Q: The target is a DUF1707 domain-containing protein from Pseudonocardia.

Target sequence: MDAPERPDGSVAPRDLRVSHSDRAHISALLDRHHVDGRLDGAELAERLVLVTAAVTRADLNRVVADLPGAAEAVPVREVLELTNTAGELRRSGEWLVPPRVVVRSYFGNARLDMRRARFVTGDVVIESELTVGNLDIRLPPGATVDLTGARTQFGSVRDKLGATDRPGAPHVVVVGGTWFGNITVR

Starting minibinder: SLEELYKALKKYGKRLGLSDEMIDALFEVLKAAVERDEKKNNELLQEVVKKYGFKSLEELGDLLQEIAS

Backbone model:
Amino acid sequence: MDAPERPDGSVAPRDLRVSHSDRAHISALLDRHHVDGRLDGAELAERLVLVTAAVTRADLNRVVADLPGAAEAVPVREVLELTNTAGELRRSGEWLVPPRVVVRSYFGNARLDMRRARFVTGDVVIESELTVGNLDIRLPPGATVDLTGARTQFGSVRDKLGATDRPGAPHVVVVGGTWFGNITVR
Amino acid sequence: SLEELYKALKKYGKRLGLSDEMIDALFEVLKAAVERDEKKNNELLQEVVKKYGFKSLEELGDLLQEIAS
């Protein structure tokens, strides 16, 4: 695997990394198309090698881009919108993080635990409009955050990750925040 | 919407035993926040703190957080 990106932006944005189950799903799709006659044995073997070598969801999607059912292979969502009038907005575990996450609530904390999340790209924007509540973001090892656009009227913005020289994987930008509450990234 | 905000505030405020008068006052505070009217929001916050005997804006903020939980 090549280095996923450099801080100066000379490579494409980071792509979401795939799991064993993602690879198994694509392999099964390829097998079905071999059985259906759309792929001969040599083509199937070649594409299975590409599945094994795939790092990102884009890599896997390219393997099946010319086959029926490709749109359902590995879904890509550009925006995740988490909206509530009242109550906690929570994501944890192996959830899929698109390039843009929008959080909006009148009453309630937002807790985005991204430590085991799957990222569509290496760059994520979190747009937050909380009225009353804390925004708590937990990032995986190697991640970085840009909080220059993060704001709160009554509360504080807390960066517990520490400074780094260059964007990590993933790189997360937070825009907005909360009116009453704290914004914490750790 | 502001109508949804008021209904939510009334529901959860009653759960905490807040008076209708206090709920209405808190609604005006939150309405100003939603409308991004910092000056009016600050004025209304100070009025609520004084009228209802909060020790500080922090104590009022703690109540708002409790309503949100």

A: Every structure and binding effect described here is computed, not measured.

Q: Would mutating the binder's glutamine 65 to isoleucine compromise its hold on the target?

A: Unlikely; the predicted hold stays about the same. On helix 4, Gln65 hydrogen-bonds to the backbone of target Phe180. Ile65 trades that bond for packing against target Phe180 and Gly181, and binder Val29 also reaches Phe180, which may offset the loss. The starting design remains the parent, the best design so far, on which the next step builds.

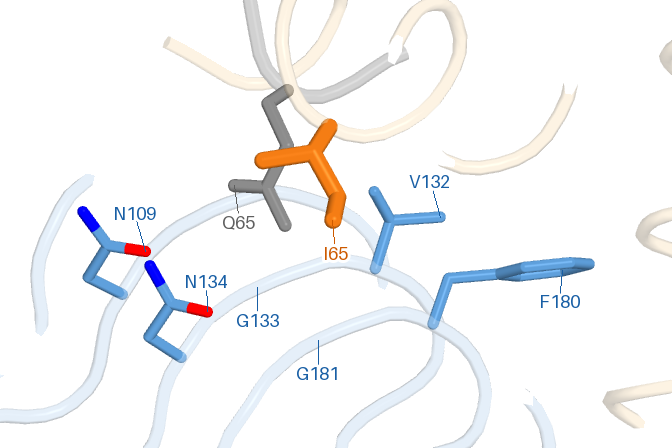
Glutamine 65 to isoleucine near target Phe180 and Gly181, with the old side chain gray, the new one orange and target residues blue. Each close-up shows one of several predicted models, with close polar atoms joined by dashes; only those that persist from model to model count as bonds in the text.

Q: How does binding shift, if at all, with leucine 64 to proline?

A: It shifts far downward in the prediction, so the parent stays. Leu64 rests against target Val132 and Phe180. The variant cannot be placed reliably, but proline plausibly both removes that hydrophobic packing and disrupts helix 4.

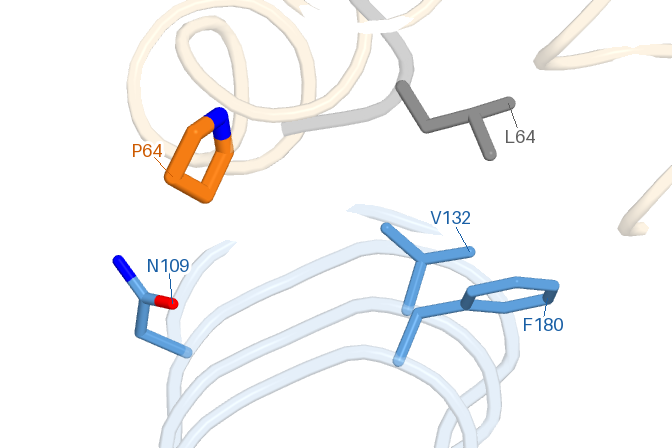
Leucine 64 to proline, overlaid on the parent's pose, near target Val132 and Phe180.

Q: Is alanine 33 to threonine an improvement over the parent?

A: No, predicted binding is worse, and the mutation is dropped. Ala33, on helix 2, lies against target Trp179. A branched, polar side chain may fit poorly beside that ring, though the variant's placement is too uncertain to tell.

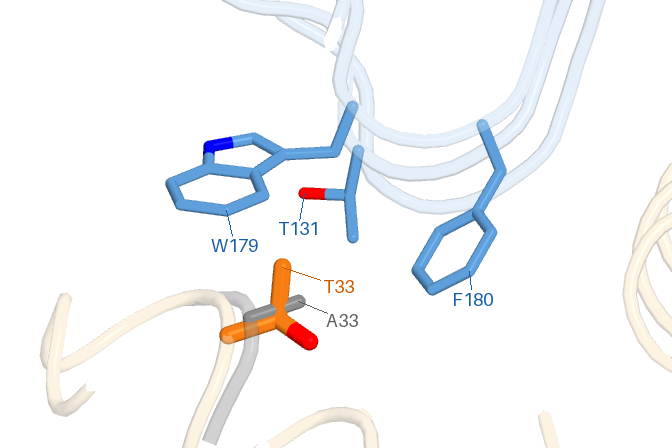
Alanine 33 to threonine near target Trp179 and Phe180.

Q: Does alanine 8 to valine improve complementarity at the interface?

A: No, computed binding is essentially unchanged, and the parent stays. Ala8, on helix 1, touches target Phe107. Valine also reaches target Thr85 and Ala86, and binder Glu38 gains contact with target Trp179, but the extra packing brings no clear benefit.

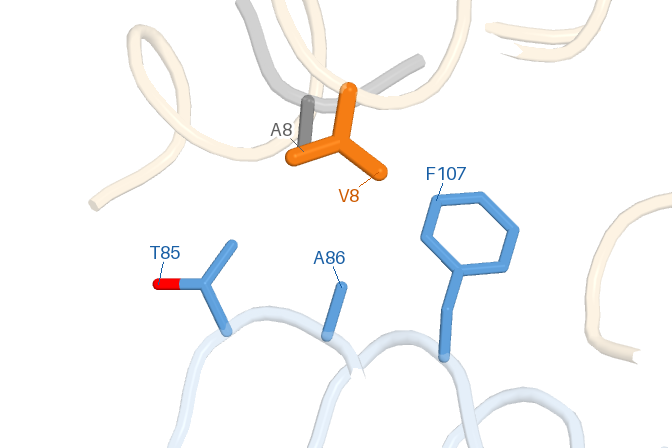
Alanine 8 to valine near target Thr85, Ala86 and Phe107.

Q: What is the expected outcome of asparagine 42 to phenylalanine?

A: Probably unchanged binding, so Asn42 stays. Both side chains only graze target Phe154 from helix 3, so the new ring apparently finds little to stack on. Binder Glu38 again picks up target Trp179.

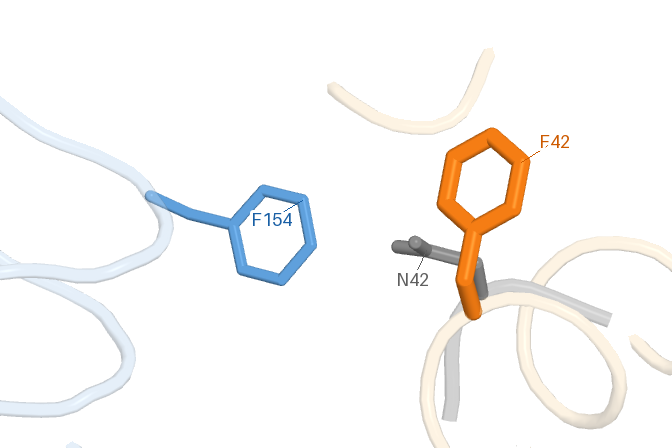
Asparagine 42 to phenylalanine near target Phe154.

Q: Would leucine 9 to valine with alanine 68 to leucine compromise the hold?

A: Yes, the predicted hold is far weaker, and neither is kept. Leu9 on helix 1 and Ala68 on helix 4 both contact target Phe107, and Ala68 also meets target Val132. Valine might leave a gap, or leucine might crowd the site, but there is no dependable structure and the two effects cannot be separated.

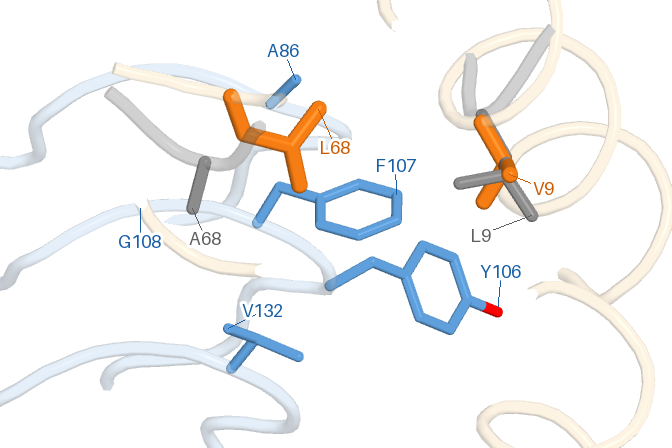
Leucine 9 to valine and alanine 68 to leucine, overlaid on the parent's pose, near target Phe107 and Val132.

Q: How does binding shift, if at all, with alanine 68 to tyrosine alone?

A: It is predicted to shift downward, so the parent stands. Tyrosine may not suit the spot where alanine's methyl group meets target Phe107 and Val132, although how this variant sits is unresolved.

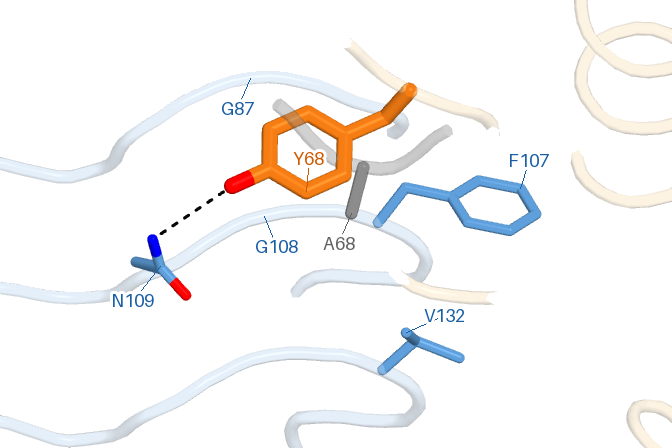
Alanine 68 to tyrosine near target Phe107, Gly108 and Val132.

Q: Is leucine 5 to methionine an improvement over the parent?

A: Yes, a predicted improvement, and it becomes the new parent. Both side chains reach from helix 1 to target Tyr106 and Phe107, while binder Leu64 loses contact with target Val132. Flexible methionine may mold better to the two rings, but the contacts alone do not explain the gain.

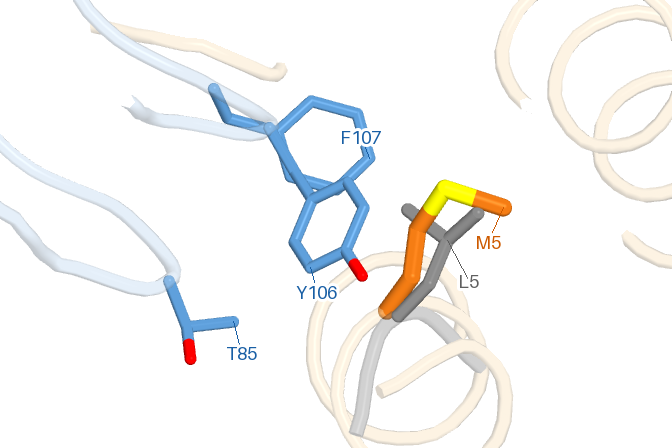
Leucine 5 to methionine near target Tyr106 and Phe107.

Q: Does asparagine 41 to leucine with glutamine 46 to glutamate improve complementarity?

A: No, modelled binding worsens, and both helix 3 mutations are dropped. Leu41 keeps asparagine's packing against target Trp179 but cannot make its hydrogen bond to that residue, and binder Glu38 stops packing against target Gln153. Residue 46 has no consistent target contact in either form. The lost bond is a plausible cause, though the added charge could matter too.

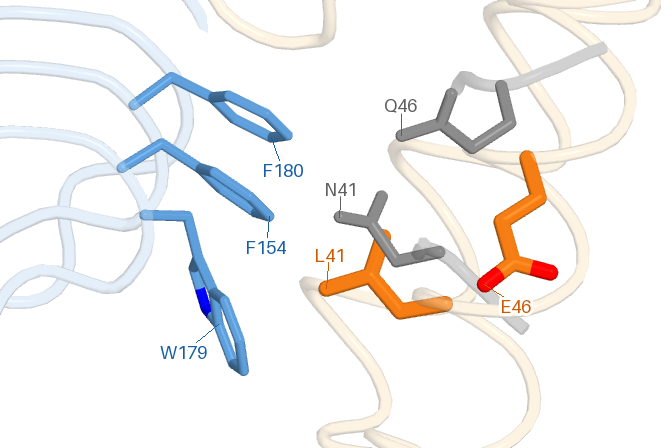
Asparagine 41 to leucine and glutamine 46 to glutamate, with target Phe154, Trp179 and Phe180.

Q: What is the expected outcome of leucine 45 to valine with leucine 57 to proline?

A: Probably improved binding, and both pass into the parent. On helix 3, Val45 keeps target Phe154 but gives up Phe180. On helix 4, Pro57 settles against Phe154, which Leu57 only brushes. Binder Asn42 gains a hydrogen bond to target Gln153, and binder Leu64 regains target Val132. Smaller side chains may let the binder seat more closely, but neither mutation can be credited alone.

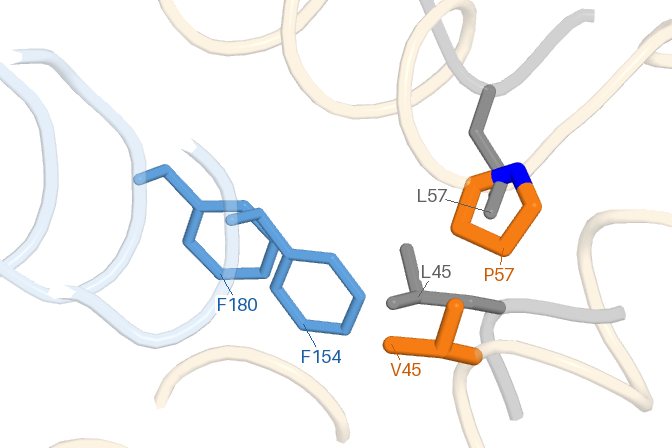
Leucine 45 to valine and leucine 57 to proline near target Phe154 and Phe180.

Q: Would tyrosine 12 to asparagine with glutamine 65 to isoleucine compromise the hold?

A: Unlikely; the computed hold is about the same, and the parent stays. On helix 1, Tyr12 contacts target Ala86, whereas Asn12 only skims target Phe107. Gln65 makes just glancing contacts in this parent, while Ile65 leans on target Val132 and Gly133. Binder Leu30 gains Val132 as binder Ala68 loses it, binder Met5 loses Phe107, and binder Ser1 loses its backbone hydrogen bond to target Tyr106. Gains and losses may cancel.

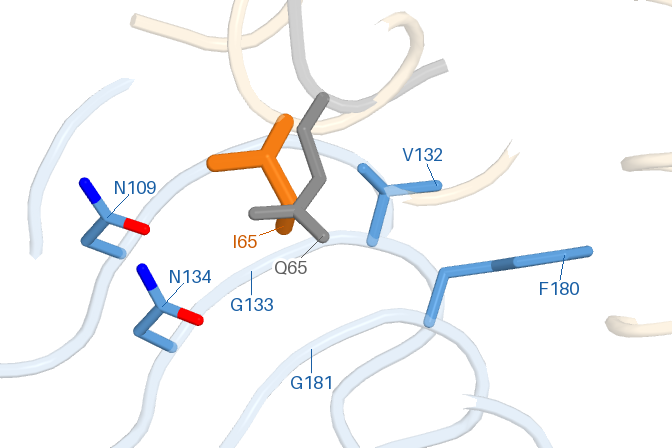
Glutamine 65 to isoleucine near target Val132 and Gly133.

Q: How does binding shift, if at all, with leucine 9 to phenylalanine and valine 29 to leucine?

A: Predicted binding shifts sharply downward, so neither is kept. Phe9 still meets target Phe107, and Leu29, on helix 2, still meets target Phe180. Although binder Gln65 gains a hydrogen bond to target Asn134, binder Ser1, Ala8 and Ala68 lose target Tyr106, Phe107 and Val132, respectively. Added bulk at either position may push those contacts apart.

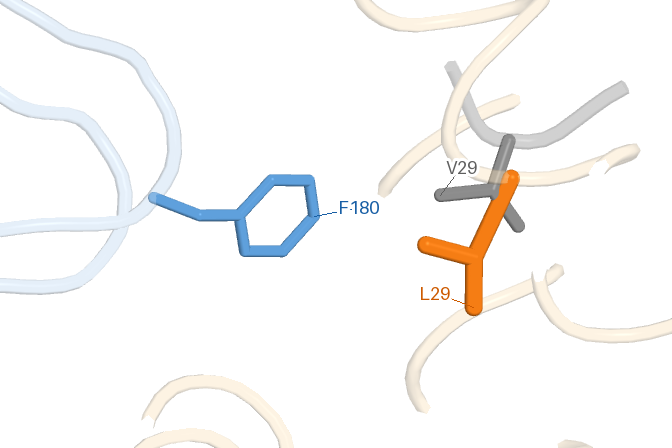
Valine 29 to leucine near target Phe180.

Q: Is glutamate 38 to threonine with alanine 68 to histidine an improvement over the parent?

A: No, it is predicted to be on par, and the parent stays. Glu38, on helix 3, packs against and hydrogen-bonds to target Gln153, while Thr38 scarcely reaches target Gln153 or Trp179. His68 keeps target Phe107 and exchanges Val132 for Gly108. In this pairing at least, the hydrogen bond seems dispensable and a larger residue 68 is tolerated.

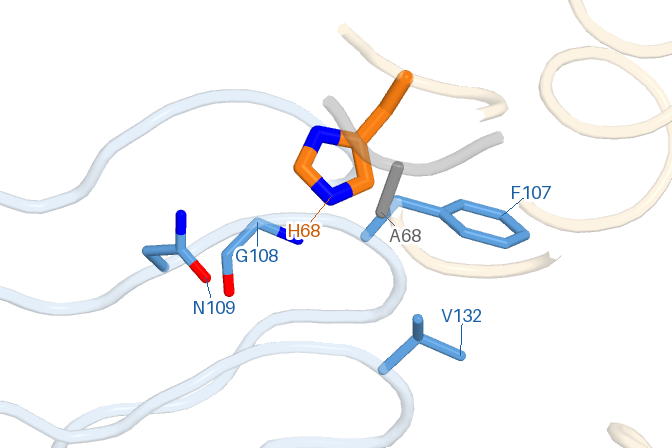
Alanine 68 to histidine near target Phe107, Gly108 and Val132.

Q: Does alanine 8 to valine with glycine 61 to serine improve complementarity?

A: Yes, modelled binding improves, making this the parent. Val8 again adds target Thr85 and Ala86 to its Phe107 contact. On helix 4, Gly61 grazes target Phe180, and Ser61 also lightly touches target Phe154 and Gly181. Valine alone makes no clear difference in the starting design, so the gain may come from serine, perhaps by steadying the helix, from the pairing, or from the changed parent.

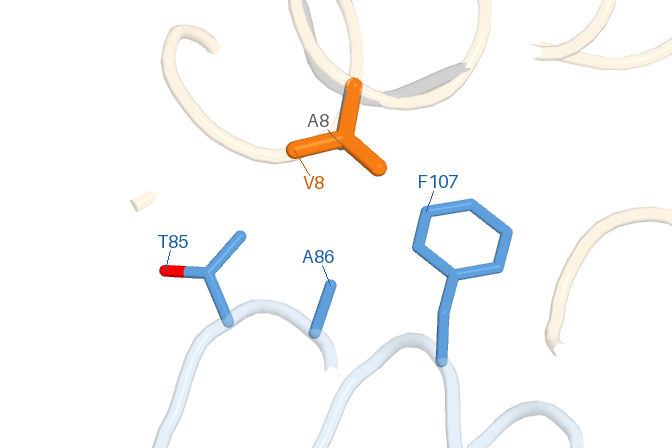
Alanine 8 to valine near target Thr85, Ala86 and Phe107.

Q: What is the expected outcome of leucine 9 to isoleucine with proline 57 to tyrosine?

A: Probably diminished binding, so both are dropped. Ile9 largely loses leucine's contact with target Phe107. Tyr57, like proline, lies against target Phe154, and binder Leu30 gains target Val132. Looser packing at Phe107 is a reasonable suspect, but tyrosine may contribute.

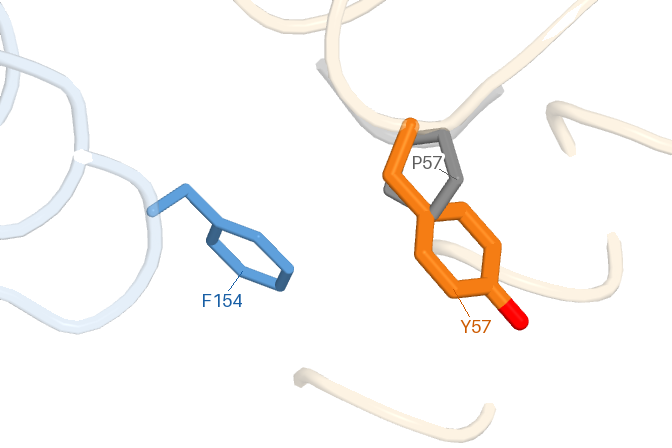
Proline 57 to tyrosine near target Phe154.

Q: Would serine 1 to alanine with leucine 30 to phenylalanine compromise the hold?

A: Yes, the predicted hold weakens greatly, and the parent stays. In the opening loop, Ser1 makes a backbone hydrogen bond to target Tyr106, whereas Ala1 has no lasting contact. On helix 2, Leu30 bridges target Phe107 and Phe180; Phe30 keeps Phe107 but leaves Phe180 for target Tyr106 and Thr131. Losing the bond, the bridge or both could be responsible.

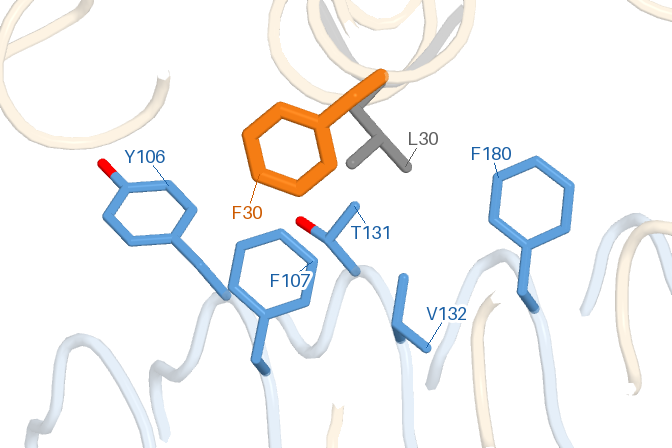
Leucine 30 to phenylalanine near target Tyr106, Phe107, Thr131 and Phe180.

Q: Which design comes out best overall?

A: The one carrying leucine 5 to methionine, alanine 8 to valine, leucine 45 to valine, leucine 57 to proline and glycine 61 to serine. Its predicted binding is far better than the starting design's, and its interface is modelled with confidence.

Final sequence: SLEEMYKVLKKYGKRLGLSDEMIDALFEVLKAAVERDEKKNNELVQEVVKKYGFKSPEELSDLLQEIAS

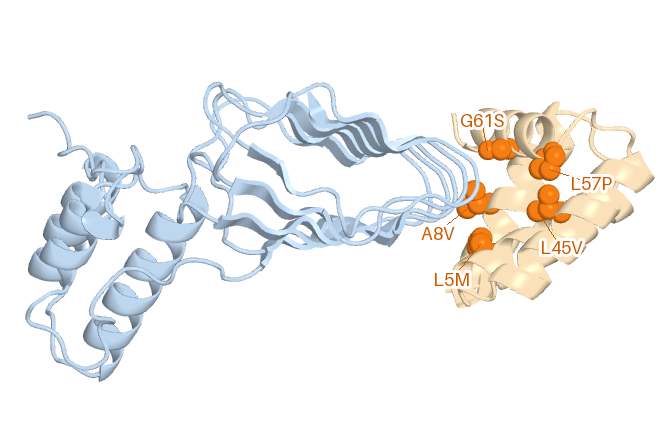
The final complex, with the target pale blue, the binder pale orange and side chains that differ from the start as orange spheres.

Q: What does this target want from a binder?

A: The predictions favor closely fitted hydrophobic side chains around the aromatic residues of the target's loops. Binder Met5, Val8, Leu9, Leu30, Ile67 and Ala68 surround target Phe107, while binder Met5 and Val34 cover target Tyr106. Binder Val29, Leu30, Val45, Leu64 and Gln65 meet target Phe180, the binder's compact Val45 and Pro57 meet target Phe154, and binder Ala33 and Arg36 lie against target Trp179.

Hydrogen bonds join the binder's Ser1 backbone, Glu4, Glu38 and Asn41 to target Tyr106, Thr85, Gln153 and Trp179, respectively. Asn41 looks worth keeping, while the Ser1 and Glu38 bonds each disappear in a variant with no clear predicted cost.

On the binder, the predictions disfavor proline at 64, threonine at 33 and tyrosine at 68. They also favor keeping leucine at 9 and avoiding extra bulk at 29 and 30, though that evidence, like the case for Asn41, comes only from paired mutations. Side-chain shape appears to matter more here than added hydrophobic bulk.